# Reading a Nanobody Interface on a Cupin Domain

The target is the Cupin 2 conserved barrel domain-containing protein from Maritalea, possibly one domain of it. Cupins are named for their small β-barrel fold. The binder is a nanobody, a single antibody domain that makes contact mainly through three loops, CDR1 to CDR3. Each structure and each change in binding described here is computed; none has been measured.

Target sequence: MRVKFDDLLEKLPGPATRKWPNGVWFAPAFNSDTLSVQLYTPKTGTYPTPPGVNIIYLAIRGRADVSISGVRHDMQIGDVVPVEADVPHEFVSFTSDFAVYVVFWRSLAQIKKREKAKAEAKRKAEENA

Starting nanobody sequence: QVQLQESGGGLVQPGGSLRLSCAASGTSLEIIETGWYRQAPGKERELVASIDMFNDTDYAESVEGRFTISRDNVKNTLYLQMNSLKPEDTAMYYCRDSFTDSWGQGTQVTVSS

Predicted starting complex, target first:
Amino acid sequence: MRVKFDDLLEKLPGPATRKWPNGVWFAPAFNSDTLSVQLYTPKTGTYPTPPGVNIIYLAIRGRADVSISGVRHDMQIGDVVPVEADVPHEFVSFTSDFAVYVVFWRSLAQIKKREKAKAEAKRKAEENA
Amino acid sequence: QVQLQESGGGLVQPGGSLRLSCAASGTSLEIIETGWYRQAPGKERELVASIDMFNDTDYAESVEGRFTISRDNVKNTLYLQMNSLKPEDTAMYYCRDSFTDSWGQGTQVTVSS
């Protein structure tokens, strides 16, 4: 299976929405039970990340500065920038052609912790029934 | 435009089953999280079931074991299989994509003898 960068890029932007007035600049490339790969071509520095999910950014075009916990890092083609779950980050500047693959992933420990939390919540709910 | 179109609602007797569908266009349901919400007359809209980009699902306590959420990524369609329906399940059911904060128009489910 092969997903082509140009095919993903042609889907962008998705139409404007109330939350994304400048359009949707994400296109899914691959999803599985433990990871998701999406093409992202930011037009704003803000990206709402899901809680409890680790991120890896893989720069494929252009340049950016990314702020991670308030510290700026230069990001060039071929760079790999991991961001642990729930760590604040923001693309603070970027070239107009900047493109990045975003890998969302969960470790086995995070999956087990989530499953345990769901089992505990269900047990408490049954005690109150 | 992003559009979410629900279908599959209707009138059913207690103990019956229905399958709701939500066809999405203009966005992918795989990006962050999508789900089903419901609103009964005089009540607040509440989450019924959700599925995220990893196919991890969550359910409201009141529907656990009776309802199953699923997603067909090829058809870009979200489903809710509702079994063992009760009068308390009567509500307008809405599909929501959390990434775009988009809602469908809703489909009515009425469970009555």
């Amino acid at each position: 299976m092969r997903v082509k960068f140009d095919d993903l890029l042609e889907k962008l932007p998705g139409p404007a929405t109330r939350k994304w007035p400048n359009g949707v600049w994400f296109a899914p490339a691959f999803n599985s039970d433990t990871l998701s790969v999406q093409l992202y071509t930011p037009k704003t520095g803000t990206y709402p990340t899901p809680p409890g999910v680790n991120i890896i950014y893989l720069a494929i075009r252009g340049r950016a500065d990314v702020s991670i916990s308030g510290v700026r890092h230069d990001m060039q083609i071929g760079d790999v920038v991991p961001v642990e779950a729930d760590v604040p980050h923001e693309f603070v500047s970027f070239t107009s052609d900047f493109a990045v693959y975003v890998v969302f992933w969960r470790s086995l420990a995070q999956i087990k912790k989530r499953e345990k939390a769901k089992a505990e919540a269900k047990r408490k709910a049954e005690e109150n029934a | 435009q992003v559009q979410l179109q629900e279908s599959g609602g209707g009138l059913v007797q207690p103990g019956g089953s229905l399958r709701l569908s939500c066809a999405a266009s203009g966005t992918s349901l795989e990006i962050i999280e999508t789900g089903w919400y419901r609103q009964a007359p005089g009540k607040e809209r509440e989450l019924v079931a959700s599925i995220d980009m990893f196919n991890d699902t969550d359910y409201a306590e009141s529907v656990e074991g009776r309802f199953t959420i699923s997603r067909d990524n090829v058809k870009n369609t979200l489903y809710l299989q509702m079994n063992s329906l009760k009068p308390e399940d009567t509500a307008m059911y809405y599909c929501r994509d959390s990434f775009t904060d988009s809602w469908g128009q809703g489909t009515q489910v009425t469970v009555s003898s």

Residues are numbered sequentially along each chain as shown.

## The site and the starting interface

The target's site combines a nonpolar strand surface (F26, P28, L35, F104, W105) with basic residues: R106 on a strand, and R114, K118 and K122 on a helix. In the starting model, the binder's CDR1 lies over target P28 and N31. Its CDR2 places F54 among L35, V53, F104 and W105, and D56 beside R106, R114 and K118. In CDR3, F99 sits against W20, V24 and F26, while D101 pairs with R18.

## CDR1 and CDR2 over the strands

The first mutant is S28R/E30D, and it is predicted to be neutral for binding. The parent sequence stays. R28 still rests on target P28, and D30 keeps both its backbone and side-chain hydrogen bonds to target N31. Aspartate probably substitutes well here because it retains glutamate's acidic group.

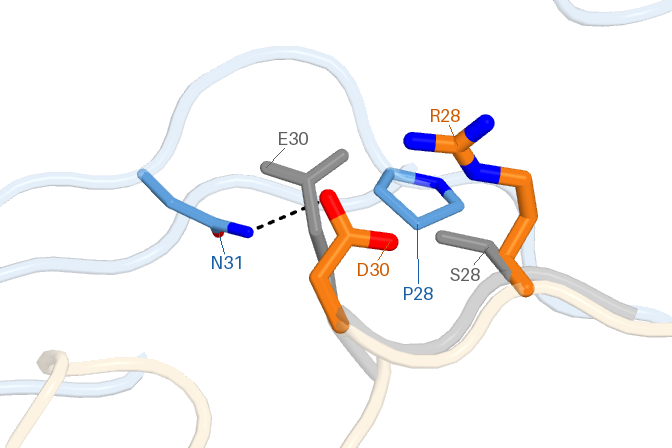
S28R/E30D in close-up, with old side chains gray, new ones orange, and target residues P28 and N31 blue. Each close-up shows one of several predicted models, with close polar atoms joined by dashes; the text goes by what most predictions agree on, which may be fewer bonds.

Our calculations indicate that D52I/D56N strongly disfavors complex formation with the target, so the parent sequence stays. Binder D56 forms salt bridges with target R106, R114 and K118, while D52 makes only slight contact with R106. The mutant's modelled pose is too uncertain to read new contacts. A likely reason for the loss is that both substitutions remove negative charge facing a basic patch.

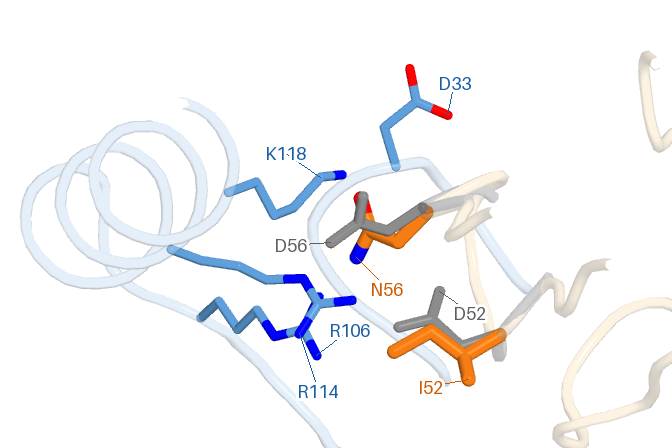
D52I/D56N laid onto the earlier design's pose, near target D33, R106, R114 and K118.

The predicted verdict on F54A/N55W is reduced binding, and the parent sequence is kept. F54 fills a pocket lined by target L35, V53, F104 and W105, with D33, T34 and R106 at hand. Alanine is probably too small to fill it. N55 only grazes D33, so what tryptophan does there is unclear.

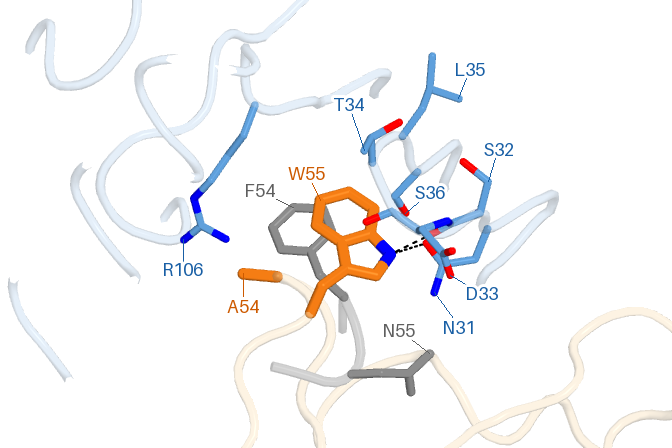
F54A/N55W beside target residues including D33, L35 and R106.

Next comes the E30G/M53I mutant, whose predicted binding to the target is weaker than that of the parent sequence, which therefore stands. Glycine has no side chain to replace E30's hydrogen bond to target N31, a plausible cost. M53 lies against S36, P50 and F104; isoleucine is also nonpolar, so its share in the loss cannot be told.

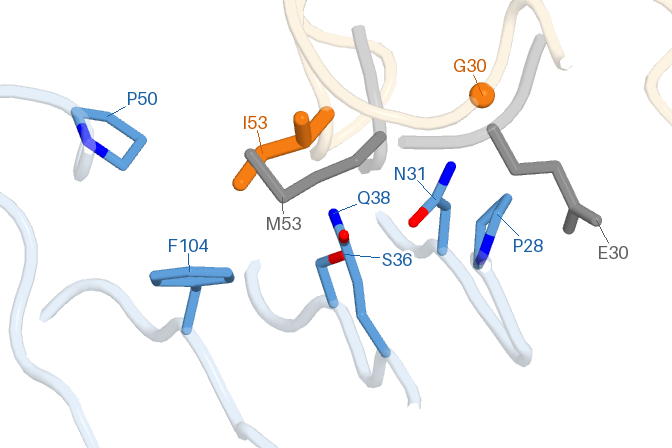
E30G/M53I near target P28, N31, S36, Q38, P50 and F104.

I31N/D56H is set against the parent sequence, and its predicted binding is inferior; the parent sequence remains. I31 touches target P28 and makes a backbone hydrogen bond to Q38. D56 holds the salt bridges to the basic patch, and histidine, which is neutral or positive, cannot supply the same negative charge. That is the likelier source of the loss, though the pair is not separated.

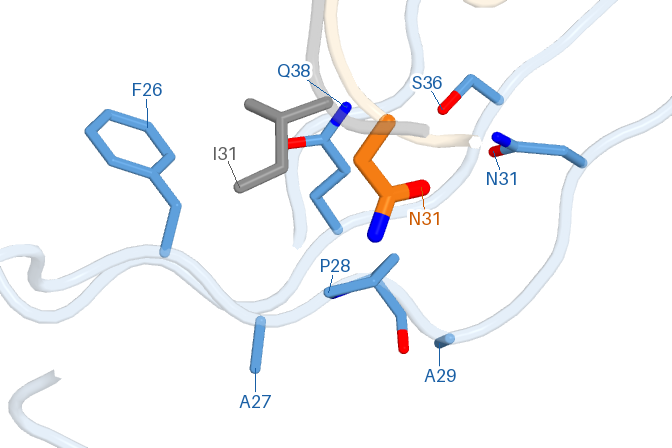
I31N laid onto the earlier design's pose, with target residues including F26, P28 and Q38.

## CDR2 and CDR3 around the basic residues

The F54Y/D56E mutant is predicted to be strongly destabilizing for binding, and the parent sequence stays. Glutamate keeps the negative charge, so charge alone does not explain this result. One possibility is that tyrosine's added hydroxyl suits the largely nonpolar pocket poorly.

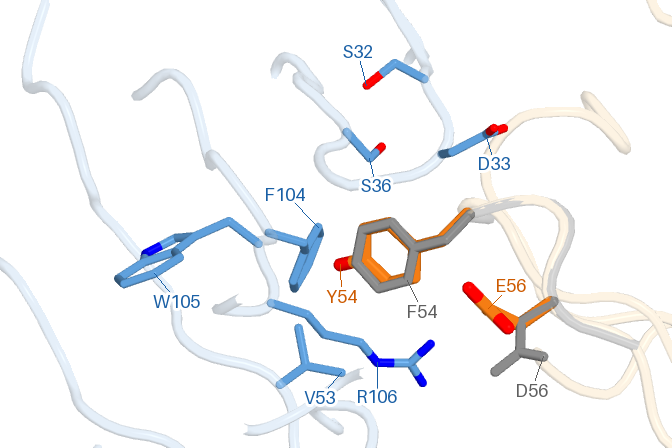
F54Y/D56E laid onto the earlier design's pose, near target V53, F104, W105 and R106.

Our calculations indicate that F54W/D101G disfavors complex formation with the target; the parent sequence is retained. Tryptophan is bulkier than the phenylalanine it replaces in the pocket. In CDR3, glycine removes the acid that pairs with target R18 and lies along K19. Lost charge is a reasonable suspect, but either substitution could be responsible.

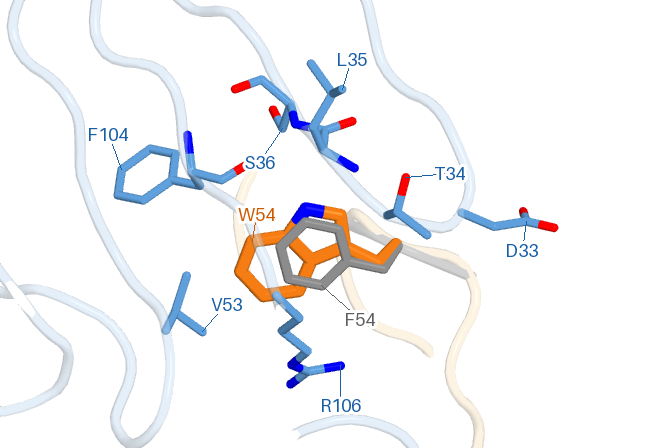
F54W laid onto the earlier design's pose, with target residues including L35, V53, F104 and R106.

The predicted verdict on I31S/S98D is unchanged binding, so the parent sequence stays. S31 loses isoleucine's contacts with target P28 and Q38, and D98 makes only the same marginal contact with K19 as serine did. Elsewhere, binder V2 leaves target T17 while F99 gains Y47. That gain may offset the losses, and I31's contacts do not look indispensable.

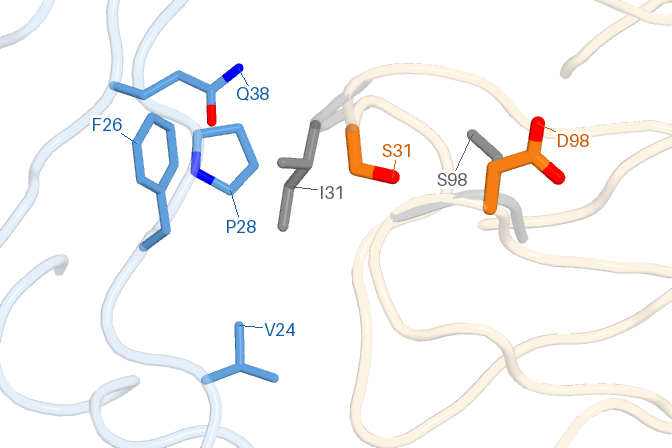
I31S/S98D near target V24, F26, P28 and Q38.

Now take the S28N/D101T mutant: its predicted binding to the target is weaker than that of the parent sequence, which is kept. S28 makes a small contact with target P28. Threonine at 101 is neutral and cannot pair with R18 as aspartate does, which probably contributes to the loss.

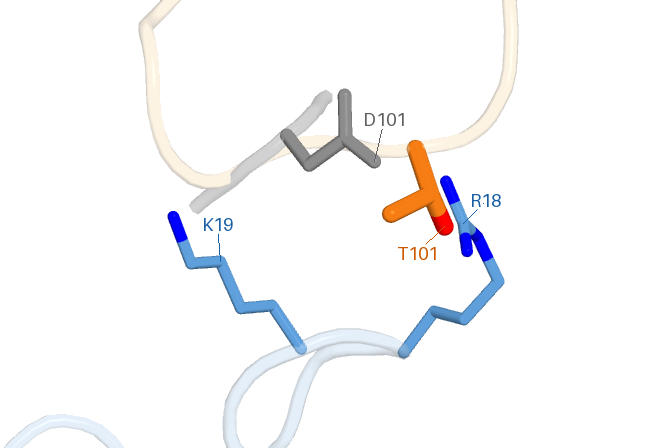
D101T laid onto the earlier design's pose, near target R18 and K19.

## CDR1 and CDR2 beside D33 and R106

I31P/N55G is set against the parent sequence, and its predicted binding is inferior; the parent sequence stands. I31S gave up the same contacts without a predicted penalty, so their absence is not a sufficient explanation. Proline's rigid ring may disturb the loop, although N55G, near target D33, could also matter.

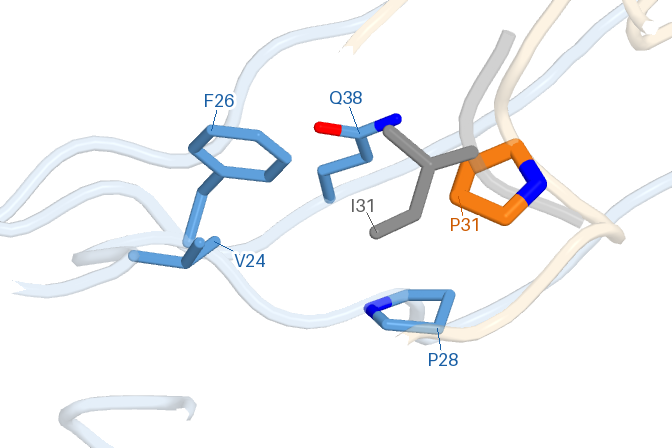
I31P near target V24, F26, P28 and Q38.

The F54W/D56E mutant is predicted to be destabilizing for binding, and the parent sequence stays. Both substitutions preserve broad character, one aromatic and one acidic, but both enlarge the side chain. Extra size in closely packed places is a plausible problem.

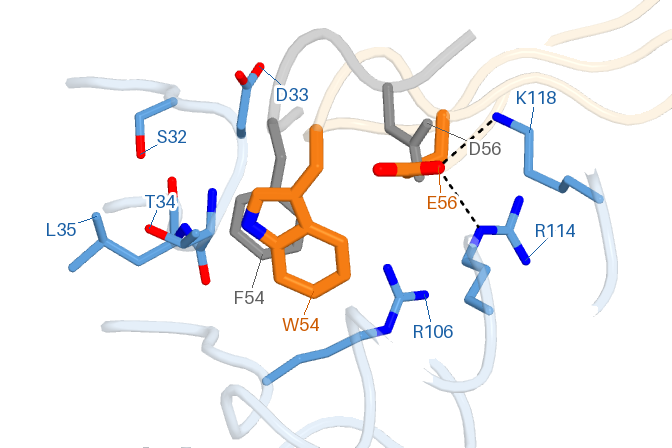
F54W/D56E beside target residues including L35, R106, R114 and K118.

Our calculations indicate that D52W/F54Y strongly disfavors complex formation with the target. The parent sequence is kept. D52 only brushes target R106, yet tryptophan replaces its negative charge with a large neutral ring, which may hurt beside an arginine. Tyrosine is again in the pocket, so the blame cannot be divided.

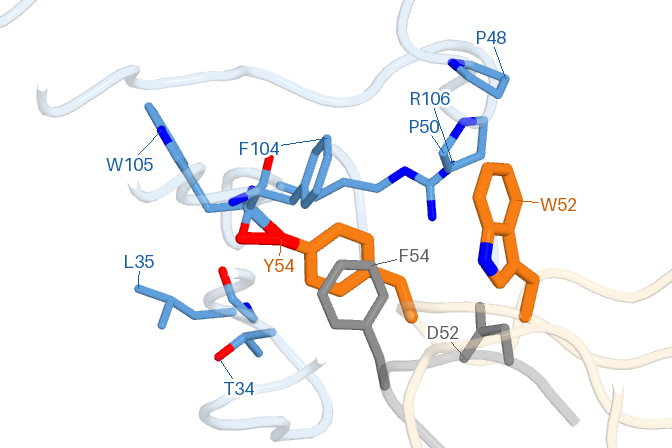
D52W/F54Y near target residues including L35, F104, W105 and R106.

## The CDR1 edge and the CDR2 pocket

The predicted verdict on G26L/F54M is improved binding, and both substitutions enter the parent sequence. M54 keeps all of F54's pocket contacts, and L26 now rests on target P15. Binder E64 gains A125, while D56 loses its salt bridge with R106 and D101 its contact with K19. Methionine's flexible nonpolar chain may suit the pocket, but G26L changes alongside it.

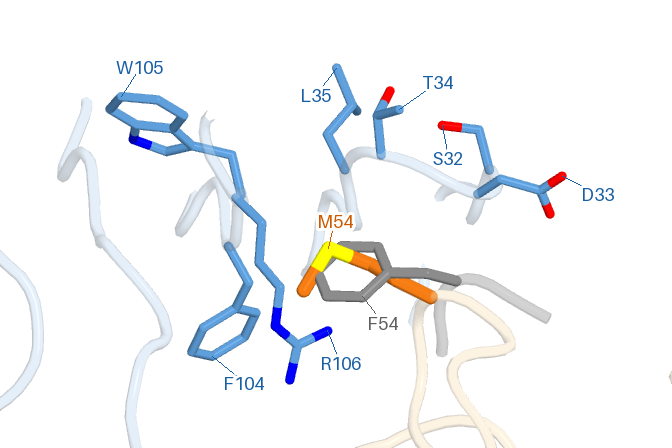
F54M near target L35, F104, W105 and R106.

In the D52W/M53Q mutant, predicted binding to the target is far weaker than that of the parent sequence, which stays. In this parent, D52 forms a salt bridge with target R106, and M53 adds a backbone hydrogen bond to N31 to its contacts with S36, P50 and F104. Tryptophan cannot replace the salt bridge, a likely cost; glutamine also brings polarity to a mostly nonpolar contact.

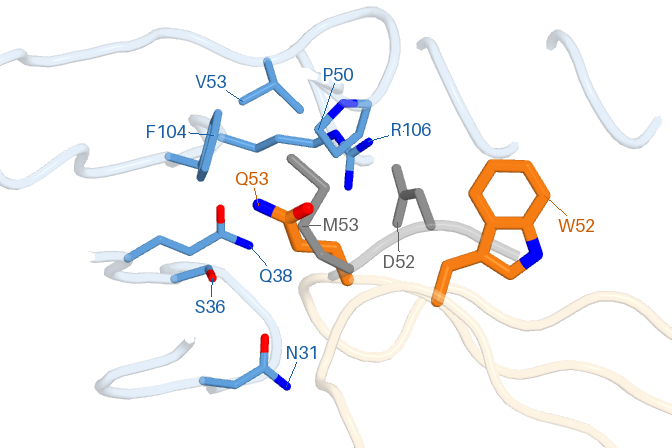
D52W/M53Q near target residues including N31, P50, F104 and R106.

## CDR1 and the far side of CDR2

E30L/D58S is set against the parent sequence, and its predicted binding is superior; both substitutions are carried forward. E30 had touched target P28 and bonded to N31 through its backbone, whereas L30 has no steady contact. D58 had barely reached R114, and S58 does not. S28 gains F26 and I32 gains Q38, but I31 loses both. These contacts do not clearly explain the improvement.

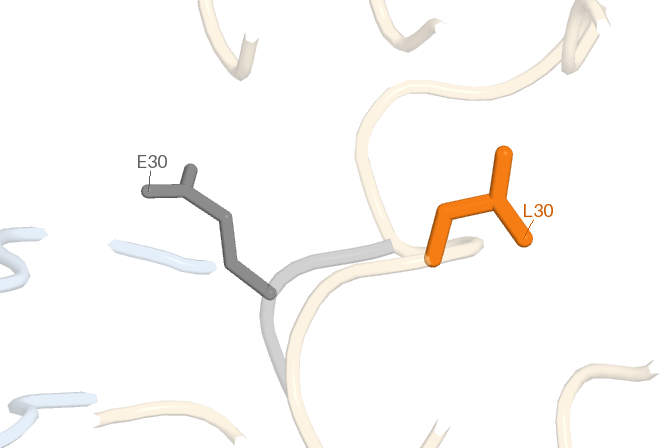
E30L, with the old binder laid onto the new pose; no target residue is close enough to be drawn.

The L26G/T34S mutant is predicted to be stabilizing for binding, and it becomes the parent sequence. L26G restores the original glycine and gives up the contact with target P15. Binder position 34 touches nothing on the target before or after. L30 now rests on P28 and N31, a nonpolar contact that may help, though neither substitution can be credited alone.

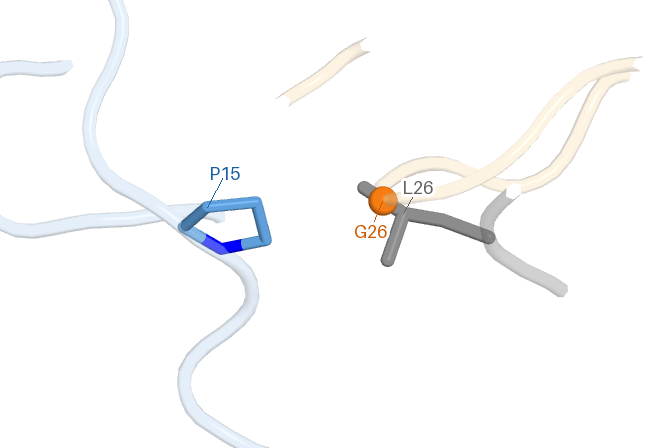
L26G near target P15.

This last mutant is the overall best, with predicted binding far stronger than the start's. It differs from the start by E30L, T34S, F54M and D58S, and its modelled interface carries moderate confidence.

Final nanobody sequence: QVQLQESGGGLVQPGGSLRLSCAASGTSLLIIESGWYRQAPGKERELVASIDMMNDTSYAESVEGRFTISRDNVKNTLYLQMNSLKPEDTAMYYCRDSFTDSWGQGTQVTVSS

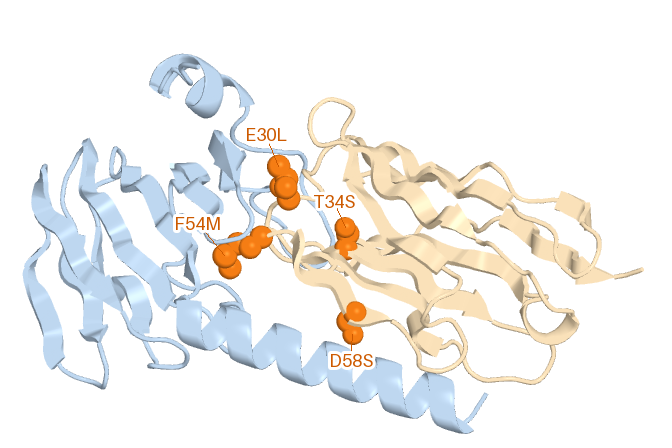
The whole final complex, target pale blue and binder pale orange, with side chains that differ from the start as orange spheres.

## What this target wants from a binder

The predictions favor a nonpolar, flexible side chain at binder position 54, against L35, V53, F104 and W105. Methionine is in the best design and phenylalanine serves the start; alanine, tyrosine and tryptophan appear only in weaker mutants. M53 is best left alone, since isoleucine and glutamine both accompany losses.

Facing the basic residues, the predictions favor aspartate at 52 and 56. Even glutamate at 56 occurs only in weaker mutants, always beside a change at 54. Aspartate at 101, near R18 and K19, also looks worth keeping.

CDR1 is more forgiving. Position 30 accepts aspartate and carries leucine in the best design, while position 31 tolerates serine but fares worse in mutants with asparagine or proline. F99, against W20, V24 and F26, is never tested, so its importance is inferred from contacts alone. Above all, avoid removing acids near the arginines and lysines, or putting bulk or polarity into the pocket at 54. Because every mutant pairs two substitutions, these remain leanings rather than rules.